# Side-chain substitutions in a nanobody against a bacterial toxin

The target was a bacterial toxin: MIANLLEVNQIKLSIQSKKNEVINFLEKLNAILCDNDFNADTDIILIRKKKKKEEEPFSTPYTLLDLDYDVSDVINRLKELTLEEYAETLIDKDDLNPPLLFVFGKELKEKQIYVKVKVKGNRRKHVLCVSFHYAKEKMSFPYA

The starting nanobody, numbered sequentially along its chain: EVQLVESGGGLVQAGGSLRLSCVASGIDLEEAYVAWYRQPPGNERDWVATIYRELIFYADSVKGRFTVSRDNAKNTLYLQMNSLEPEDTATYYCWDDEGDIWGQGTLVTVSS

Predicted structure:
């Protein structure tokens, strides 16, 4: 039987990945970040998207400055991600290769950090961290 | 062991159609995160389409002309290619995300 398939532009922007899919993603993420040959200049890209003034406190540039974080600090927090910190999976409308962005929440000193990340590349894989910022709203964790 | 075997490639004139198949073993395609890629002669592999559960994602260059379908009983993924253009000439591969497994590829040549 041919399965019915939906195009991304029709409906769903957020889904819940299965536990084993989140675990597989975390394994791929750590395979890059913990590689002996890891090079932060090529193997991770951190998007520093600015936001409007009223949302600036929930932007990556603001959050990094407020935490006094550089890229190495972000890398360490990414290495610490767990299944229990998984929140949801989003469809990346801006870049469908690959289409899925994994969202996690990291607790730091009574604040939540919204982390949105994917793994890209064919031959040489790299981490694309699309968001690393204070959460605007309280996050939920289906596997906590 | 996961295996992916592509077939259905060949020579076709511009404007024509062709259907590629990817037969999988060792994984259940209904549960898998699988994609079609293509490698034009002398170039890097380009993403074509991805299937995950009930969702399909297409590259802009093939949207509207290519259709992915899956036969769960045969554990086979299809790529129906219509309105083919010479720039669609490439070796087409299917790829499994979990195992990072590639098939051997099937060559499609679109002549003008």
């Amino acid at each position: 039987m041919i399965a019915n398939l939906l195009e991304v532009n029709q409906i769903k922007l957020s889904i819940q990945s299965k536990k084993n899919e989140v675990i597989n993603f975390l394994e791929k993420l750590n395979a890059i970040l913990c590689d002996n040959d890891f090079n932060a200049d090529t193997d991770i890209i951190l998007i520093r998207k600015k936001k409007k003034k009223e949302e600036e406190p929930f932007s990556t540039p603001y959050t990094l400055l407020d935490l006094d974080y550089d890229v190495s600090d972000v890398i360490n927090r990414l290495k610490e991600l767990t299944l229990e910190e998984y929140a949801e999976t989003l469809i990346d409308k801006d870049d469908l290769n690959p289409p899925l962005l994994f969202v996690f929440g990291k607790e730091l000193k009574e604040k939540q950090i919204y982390v949105k990340v994917k793994v890209k590349g064919n031959r040489r894989k790299h981490v694309l961290c699309v968001s690393f910022h204070y959460a605007k709203e309280k996050m939920s964790f289906p596997y906590a | 062991e996961v295996q992916l075997v592509e077939s259905g490639g060949g020579l076709v004139q511009a404007g024509g159609s062709l259907r590629l198949s990817c037969v999988a073993s060792g994984i259940d395609l209904e549960e898998a995160y699988v994609a079609w890629y293509r490698q034009p002669p002398g170039n890097e592999r380009d993403w074509v389409a991805t299937i995950y559960r009930e969702l399909i994602f297409y590259a802009d260059s093939v949207k509207g002309r290519f259709t992915v379908s899956r036969d769960n009983a045969k554990n086979t993924l299809y790529l129906q290619m219509n309105s083919l253009e010479p720039e669609d000439t490439a070796t087409y591969y299917c790829w499994d995300d979990e195992g990072d497994i590639w098939g051997q590829g099937t060559l499609v040549t679109v002549s003008s």

Every structure and binding outcome here was predicted by computation, and none was measured.

## 1. Threonine in place of Ile56

Consider first threonine in place of the binder's Ile56, which was predicted to hurt binding. In CDR2, isoleucine had rested against target Leu5 and formed backbone hydrogen bonds with Leu6 and Val8. Threonine kept no lasting contact, suggesting that the larger hydrophobic side chain helped hold the backbones together.

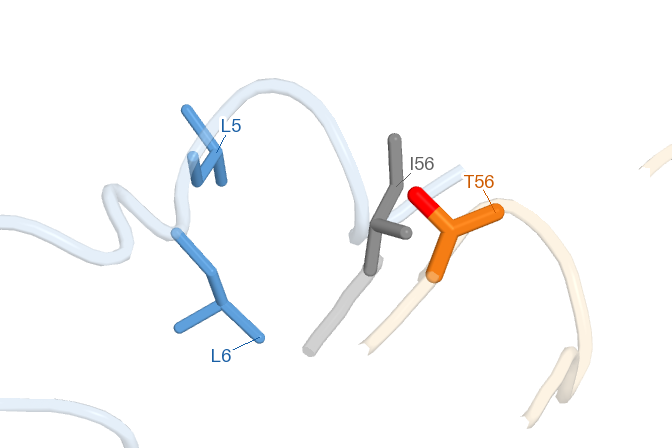
Binder Ile56 (gray) and its threonine replacement (orange), with target Leu5 and Leu6 (blue). Here and below, any dashes link polar atoms that lie close in one sampled model; the text follows the consensus of the predictions, so the two can differ.

## 2. Phenylalanine in place of Tyr33

Bearing phenylalanine in place of Tyr33, the binder was predicted to bind less strongly. Either CDR1 ring lay against target Pro99 and Leu100, and binder Leu55 even gained contact with target Ile11. The contacts did not explain the decline.

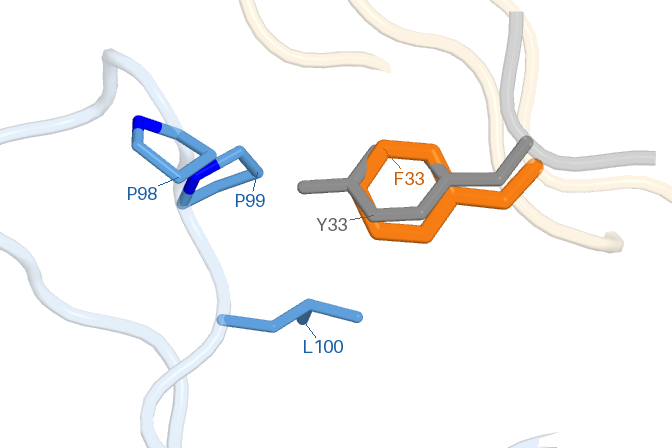
Phenylalanine in place of Tyr33, with target Pro98, Pro99 and Leu100.

## 3. Leucine in place of Tyr52

Taken on its own, leucine in place of CDR2's Tyr52 strongly disfavored modelled binding. Tyrosine had touched target Ile15, Glu21 and Leu100 while hydrogen-bonding to Glu21. The candidate could not be placed reliably, so hydrophobicity without the ring and hydroxyl was apparently insufficient.

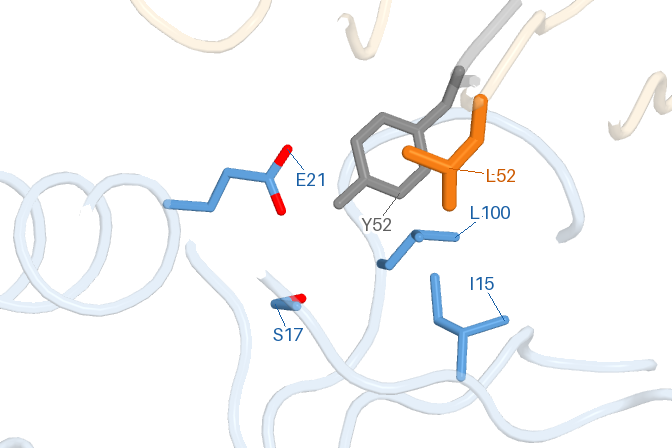
Leucine in place of Tyr52, with target Ile15, Ser17, Glu21 and Leu100.

## 4. Histidine in place of Tyr58

It seemed that histidine in place of CDR2's Tyr58 left predicted affinity about where it was. Packing against target Glu7 gave way to a hydrogen bond with the same residue, perhaps an even exchange. The parent sequence kept its tyrosine.

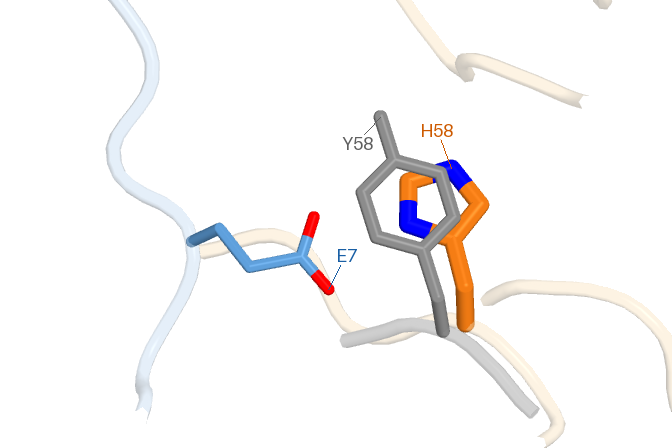
Histidine in place of Tyr58, with target Glu7.

## 5. Aspartate in place of Tyr52

Given aspartate in place of Tyr52, the binder was expected to bind far worse. No trustworthy complex emerged. A short carboxylate would probably leave target Ile15 and Leu100 uncovered and repel Glu21, the tyrosine's hydrogen-bond partner.

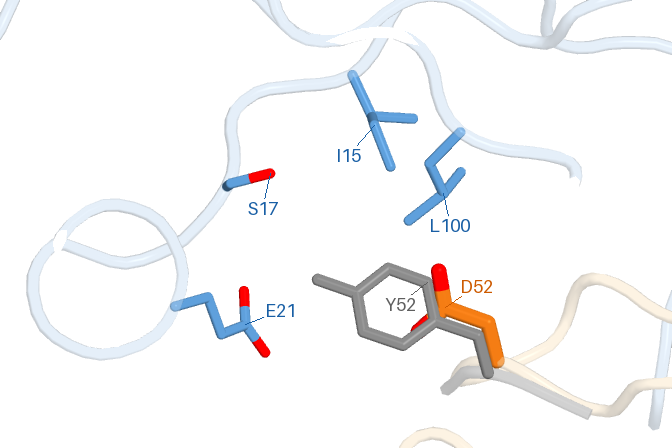
Aspartate in place of Tyr52, laid onto the parent's pose, with target Ile15, Glu21 and Leu100.

## 6. Glutamine in place of Arg53

Glutamine in place of CDR2's Arg53 seemed to hurt predicted binding. Arginine had formed a salt bridge with target Glu21 and a hydrogen bond to the backbone of Gln16. Glutamine can hydrogen-bond but is neutral, which pointed to the lost charge, although the candidate's placement was uncertain.

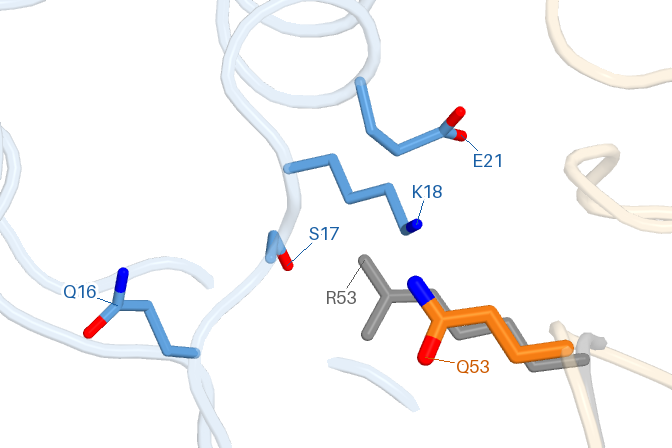
Glutamine in place of Arg53, with target Gln16, Lys18 and Glu21.

## 7. Tryptophan in place of Ile51

Next came tryptophan in place of CDR2's Ile51, which greatly weakened computed binding. Isoleucine had sat against target Leu5, whereas the candidate found no well-defined fit. The bulky indole may have crowded a space suited to a compact aliphatic group.

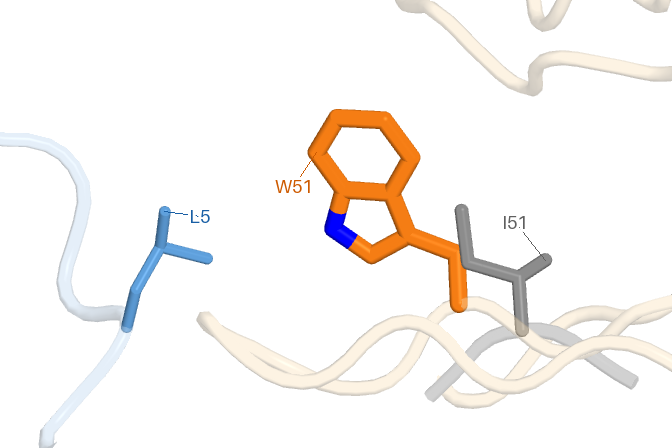
Tryptophan in place of Ile51, with target Leu5.

## 8. Glutamine in place of Asp97

With glutamine in place of CDR3's Asp97, the binder was predicted to bind about as strongly as before. The salt bridge to target Lys28 disappeared, but the backbone hydrogen bond to it survived, and binder Glu98 added another. The charge at position 97 therefore looked dispensable. The substitution was not kept.

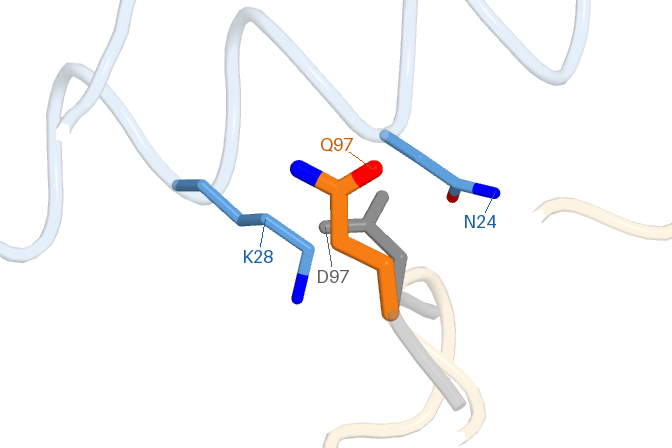
Glutamine in place of Asp97, with target Asn24 and Lys28.

## 9. Methionine in place of Phe57

By itself, methionine in place of CDR2's Phe57 heavily disfavored predicted binding. The ring had covered a hydrophobic patch of target Val8, Ile91, Leu96 and Pro99. With methionine the binding mode was unresolved, plausibly because a flexible chain could not replace that broad, rigid face.

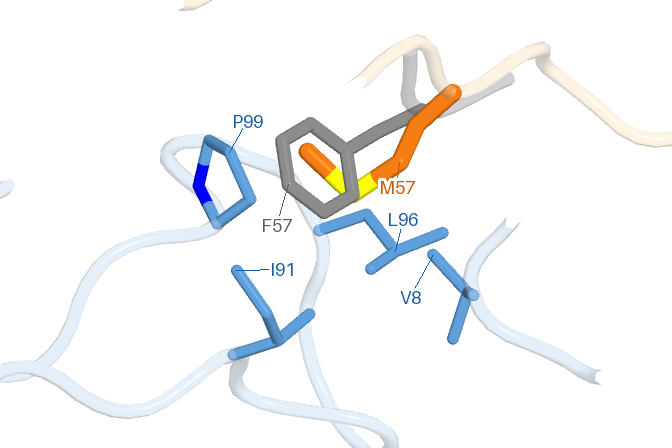
Methionine in place of Phe57, with target Val8, Ile91, Leu96 and Pro99.

## 10. Valine in place of Leu55

Valine in place of CDR2's Leu55 appeared to leave computed affinity far lower. Leucine had only grazed target Leu6 and Ile91, yet the candidate had no dependable orientation. Such light contacts did not explain the loss, though valine's branching near the backbone may have distorted the loop.

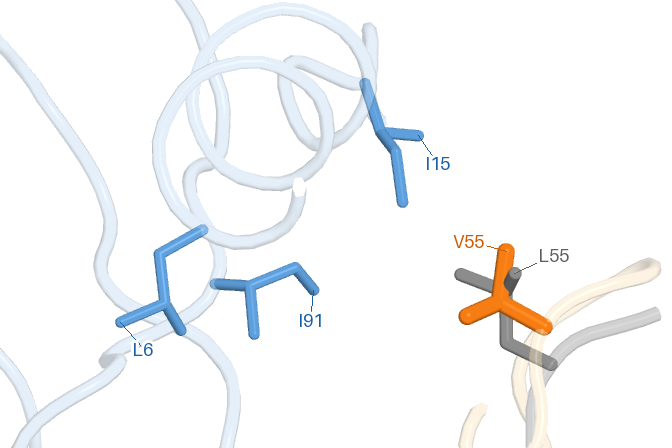
Valine in place of Leu55, with target Leu6, Ile15 and Ile91.

## 11. Proline in place of Phe57

When given proline in place of Phe57, the binder was predicted to bind much worse. No convincing arrangement replaced the ring's contacts with the target's hydrophobic patch. As with methionine, losing the aromatic surface was a likely cause, and proline may also have strained the backbone.

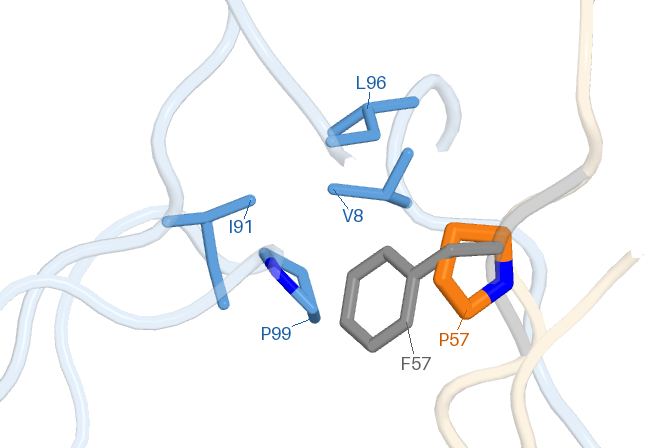
Proline in place of Phe57, laid onto the parent's pose, with target Val8, Ile91, Leu96 and Pro99.

## 12. Glycine in place of Glu54

Glycine in place of CDR2's Glu54 seemed to help predicted binding. Glutamate had shared a backbone hydrogen bond with target Leu6, while glycine merely brushed Leu5, so the contacts did not account for the gain. Glycine's conformational freedom may have relaxed the loop. This candidate became the parent sequence.

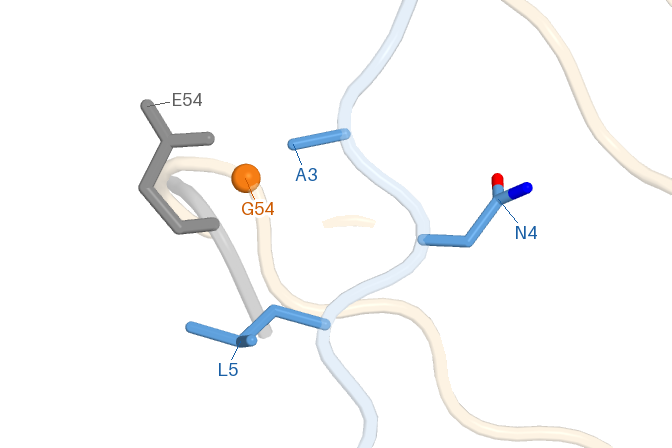
Glycine in place of Glu54, with target Ala3, Asn4 and Leu5.

## 13. Phenylalanine in place of Tyr33, with Gly54

Consider again phenylalanine in place of binder Tyr33, which also hurt predicted binding in the new parent sequence. Contact with target Pro99 and Leu100 persisted as before. The repetition suggested that the hydroxyl mattered in a way the packing did not reveal.

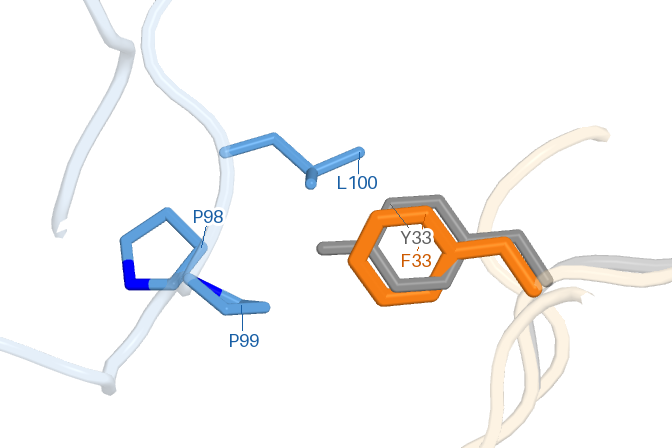
Phenylalanine in place of Tyr33, beside target Pro98, Pro99 and Leu100.

## 14. Tyrosine in place of Asp97

Carrying tyrosine in place of Asp97, the binder was predicted to bind more strongly. Tyrosine kept the backbone hydrogen bond to target Lys28 and traded the salt bridge for packing against that lysine. Since glutamine had earlier removed the charge without benefit, the ring probably supplied the gain.

Elsewhere, binder Ile56 regained its backbone hydrogen bond with target Val8. Binder Glu98 gained a backbone hydrogen bond to target Asn24 but approached the like-charged Glu21. Tyr97 joined Gly54 in the parent sequence.

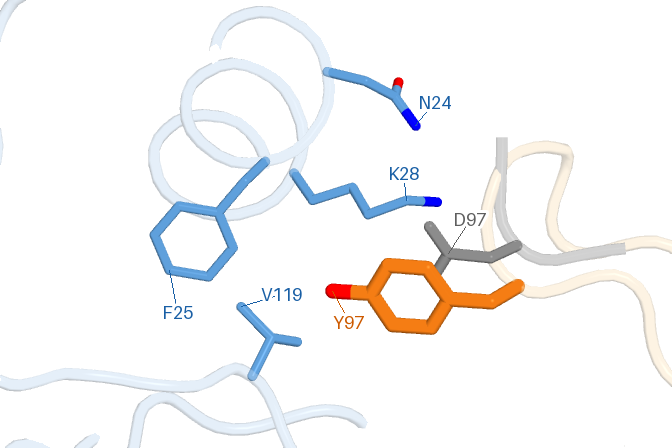
Tyrosine in place of Asp97, with target Asn24, Phe25, Lys28 and Val119.

## 15. Tryptophan in place of Glu98

As a single change, tryptophan in place of CDR3's Glu98 favored modelled binding. Glutamate had hydrogen-bonded to target Asn24 and Lys28 while lying near the acidic Glu21. Tryptophan packed against all three and reached target Phe25 and Phe102, presumably relieving repulsion while burying nonpolar surface.

Binder Tyr33 gained a hydrogen bond to the target's Leu100 backbone, and binder Tyr52 one to target Ser17, although binder Glu31 now lay near target Glu21. This candidate became the parent sequence.

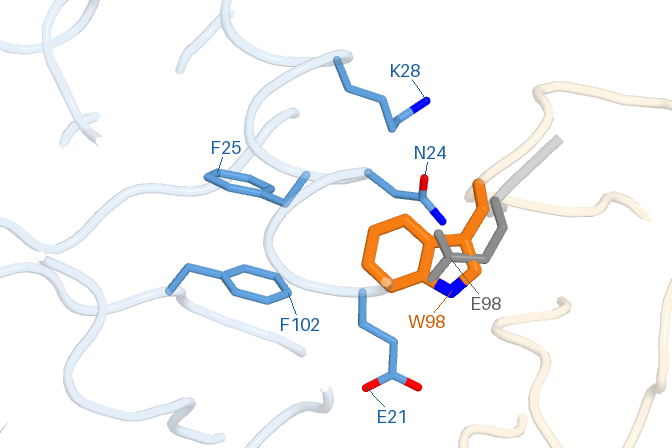
Tryptophan in place of Glu98, with target Glu21, Asn24, Phe25, Lys28 and Phe102.

## 16. Lysine in place of Trp98

It appeared that lysine in place of binder Trp98 left predicted affinity far lower. The indole's broad packing gave way to just a backbone hydrogen bond with target Lys28. Binder Tyr33 and Tyr52 lost their new hydrogen bonds, and Tyr97 its contact with target Pro98, though binder Ile56 gained one with target Glu7. With both charges inferior to tryptophan, this site seemed chiefly to reward a large nonpolar surface.

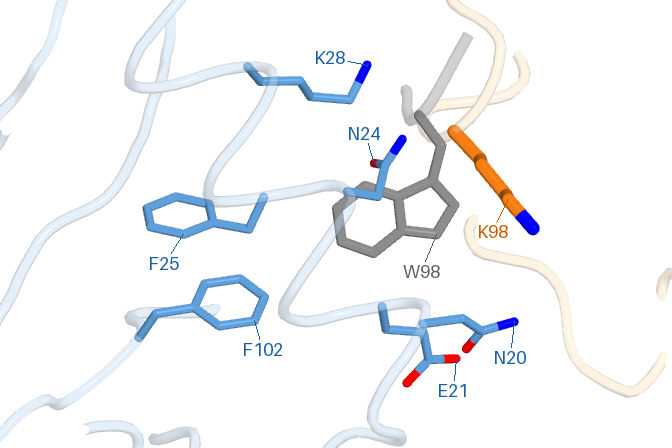
Lysine in place of Trp98, with target Glu21, Asn24, Phe25, Lys28 and Phe102.

## 17. Serine in place of Trp95

Given serine in place of CDR3's Trp95, the binder was expected to bind far worse. Tryptophan had leaned on target Asn122, whereas serine held no persistent contact. Binder Thr50 lost its packing on target Pro99, and binder Tyr33 its hydrogen bond to target Leu100. New polar links, from binder Trp98 to target Lys125 and binder Asp100 to target Lys28, did not compensate. These scattered shifts suggested that Trp95 also helped position the loops.

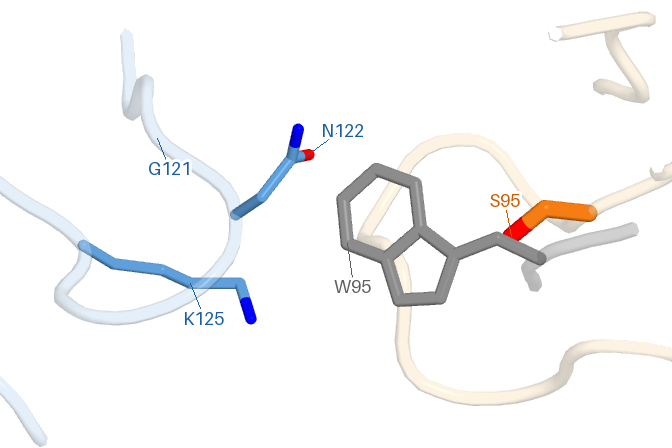
Serine in place of Trp95, with target Gly121, Asn122 and Lys125.

## What the predictions favored

The best design was candidate 15, which carried Gly54, Tyr97 and Trp98. Its interface was modelled with confidence, and its predicted binding was far better than that of the starting nanobody.

Its sequence: EVQLVESGGGLVQAGGSLRLSCVASGIDLEEAYVAWYRQPPGNERDWVATIYRGLIFYADSVKGRFTVSRDNAKNTLYLQMNSLEPEDTATYYCWDYWGDIWGQGTLVTVSS

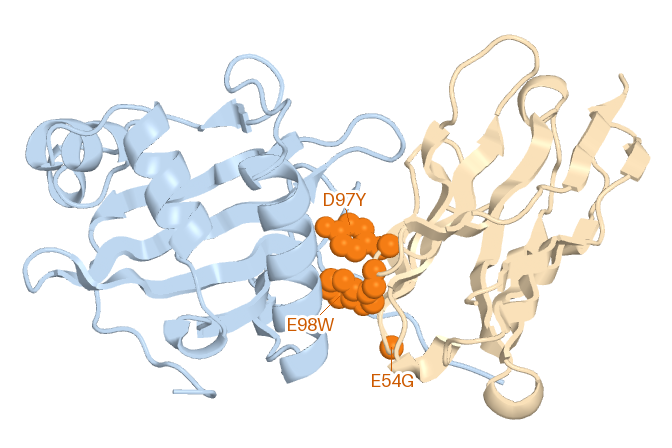
The final complex, with the target pale blue, the binder pale orange and the substituted side chains as orange spheres.

The predictions favored aromatic side chains on the target's nonpolar patches: binder Phe57 against target Ile91, Leu96 and Pro99, and binder Trp98 against target Phe25 and Phe102. They also favored tyrosine at binder positions 33, 52 and 97, and tryptophan at 95. CDR2 did best with its aliphatic Ile51, Leu55 and Ile56, glycine at 54, and a positive Arg53 facing target Glu21. Binder position 58 accepted either tyrosine or histidine.

The changes to avoid, on these predictions, were removing the rings at binder positions 52, 57, 95 or 98, placing acids at 52 or 98 near target Glu21, and neutralizing Arg53. Added bulk at 51, smaller side chains at 55 or 56, and loss of the Tyr33 hydroxyl were also disfavored.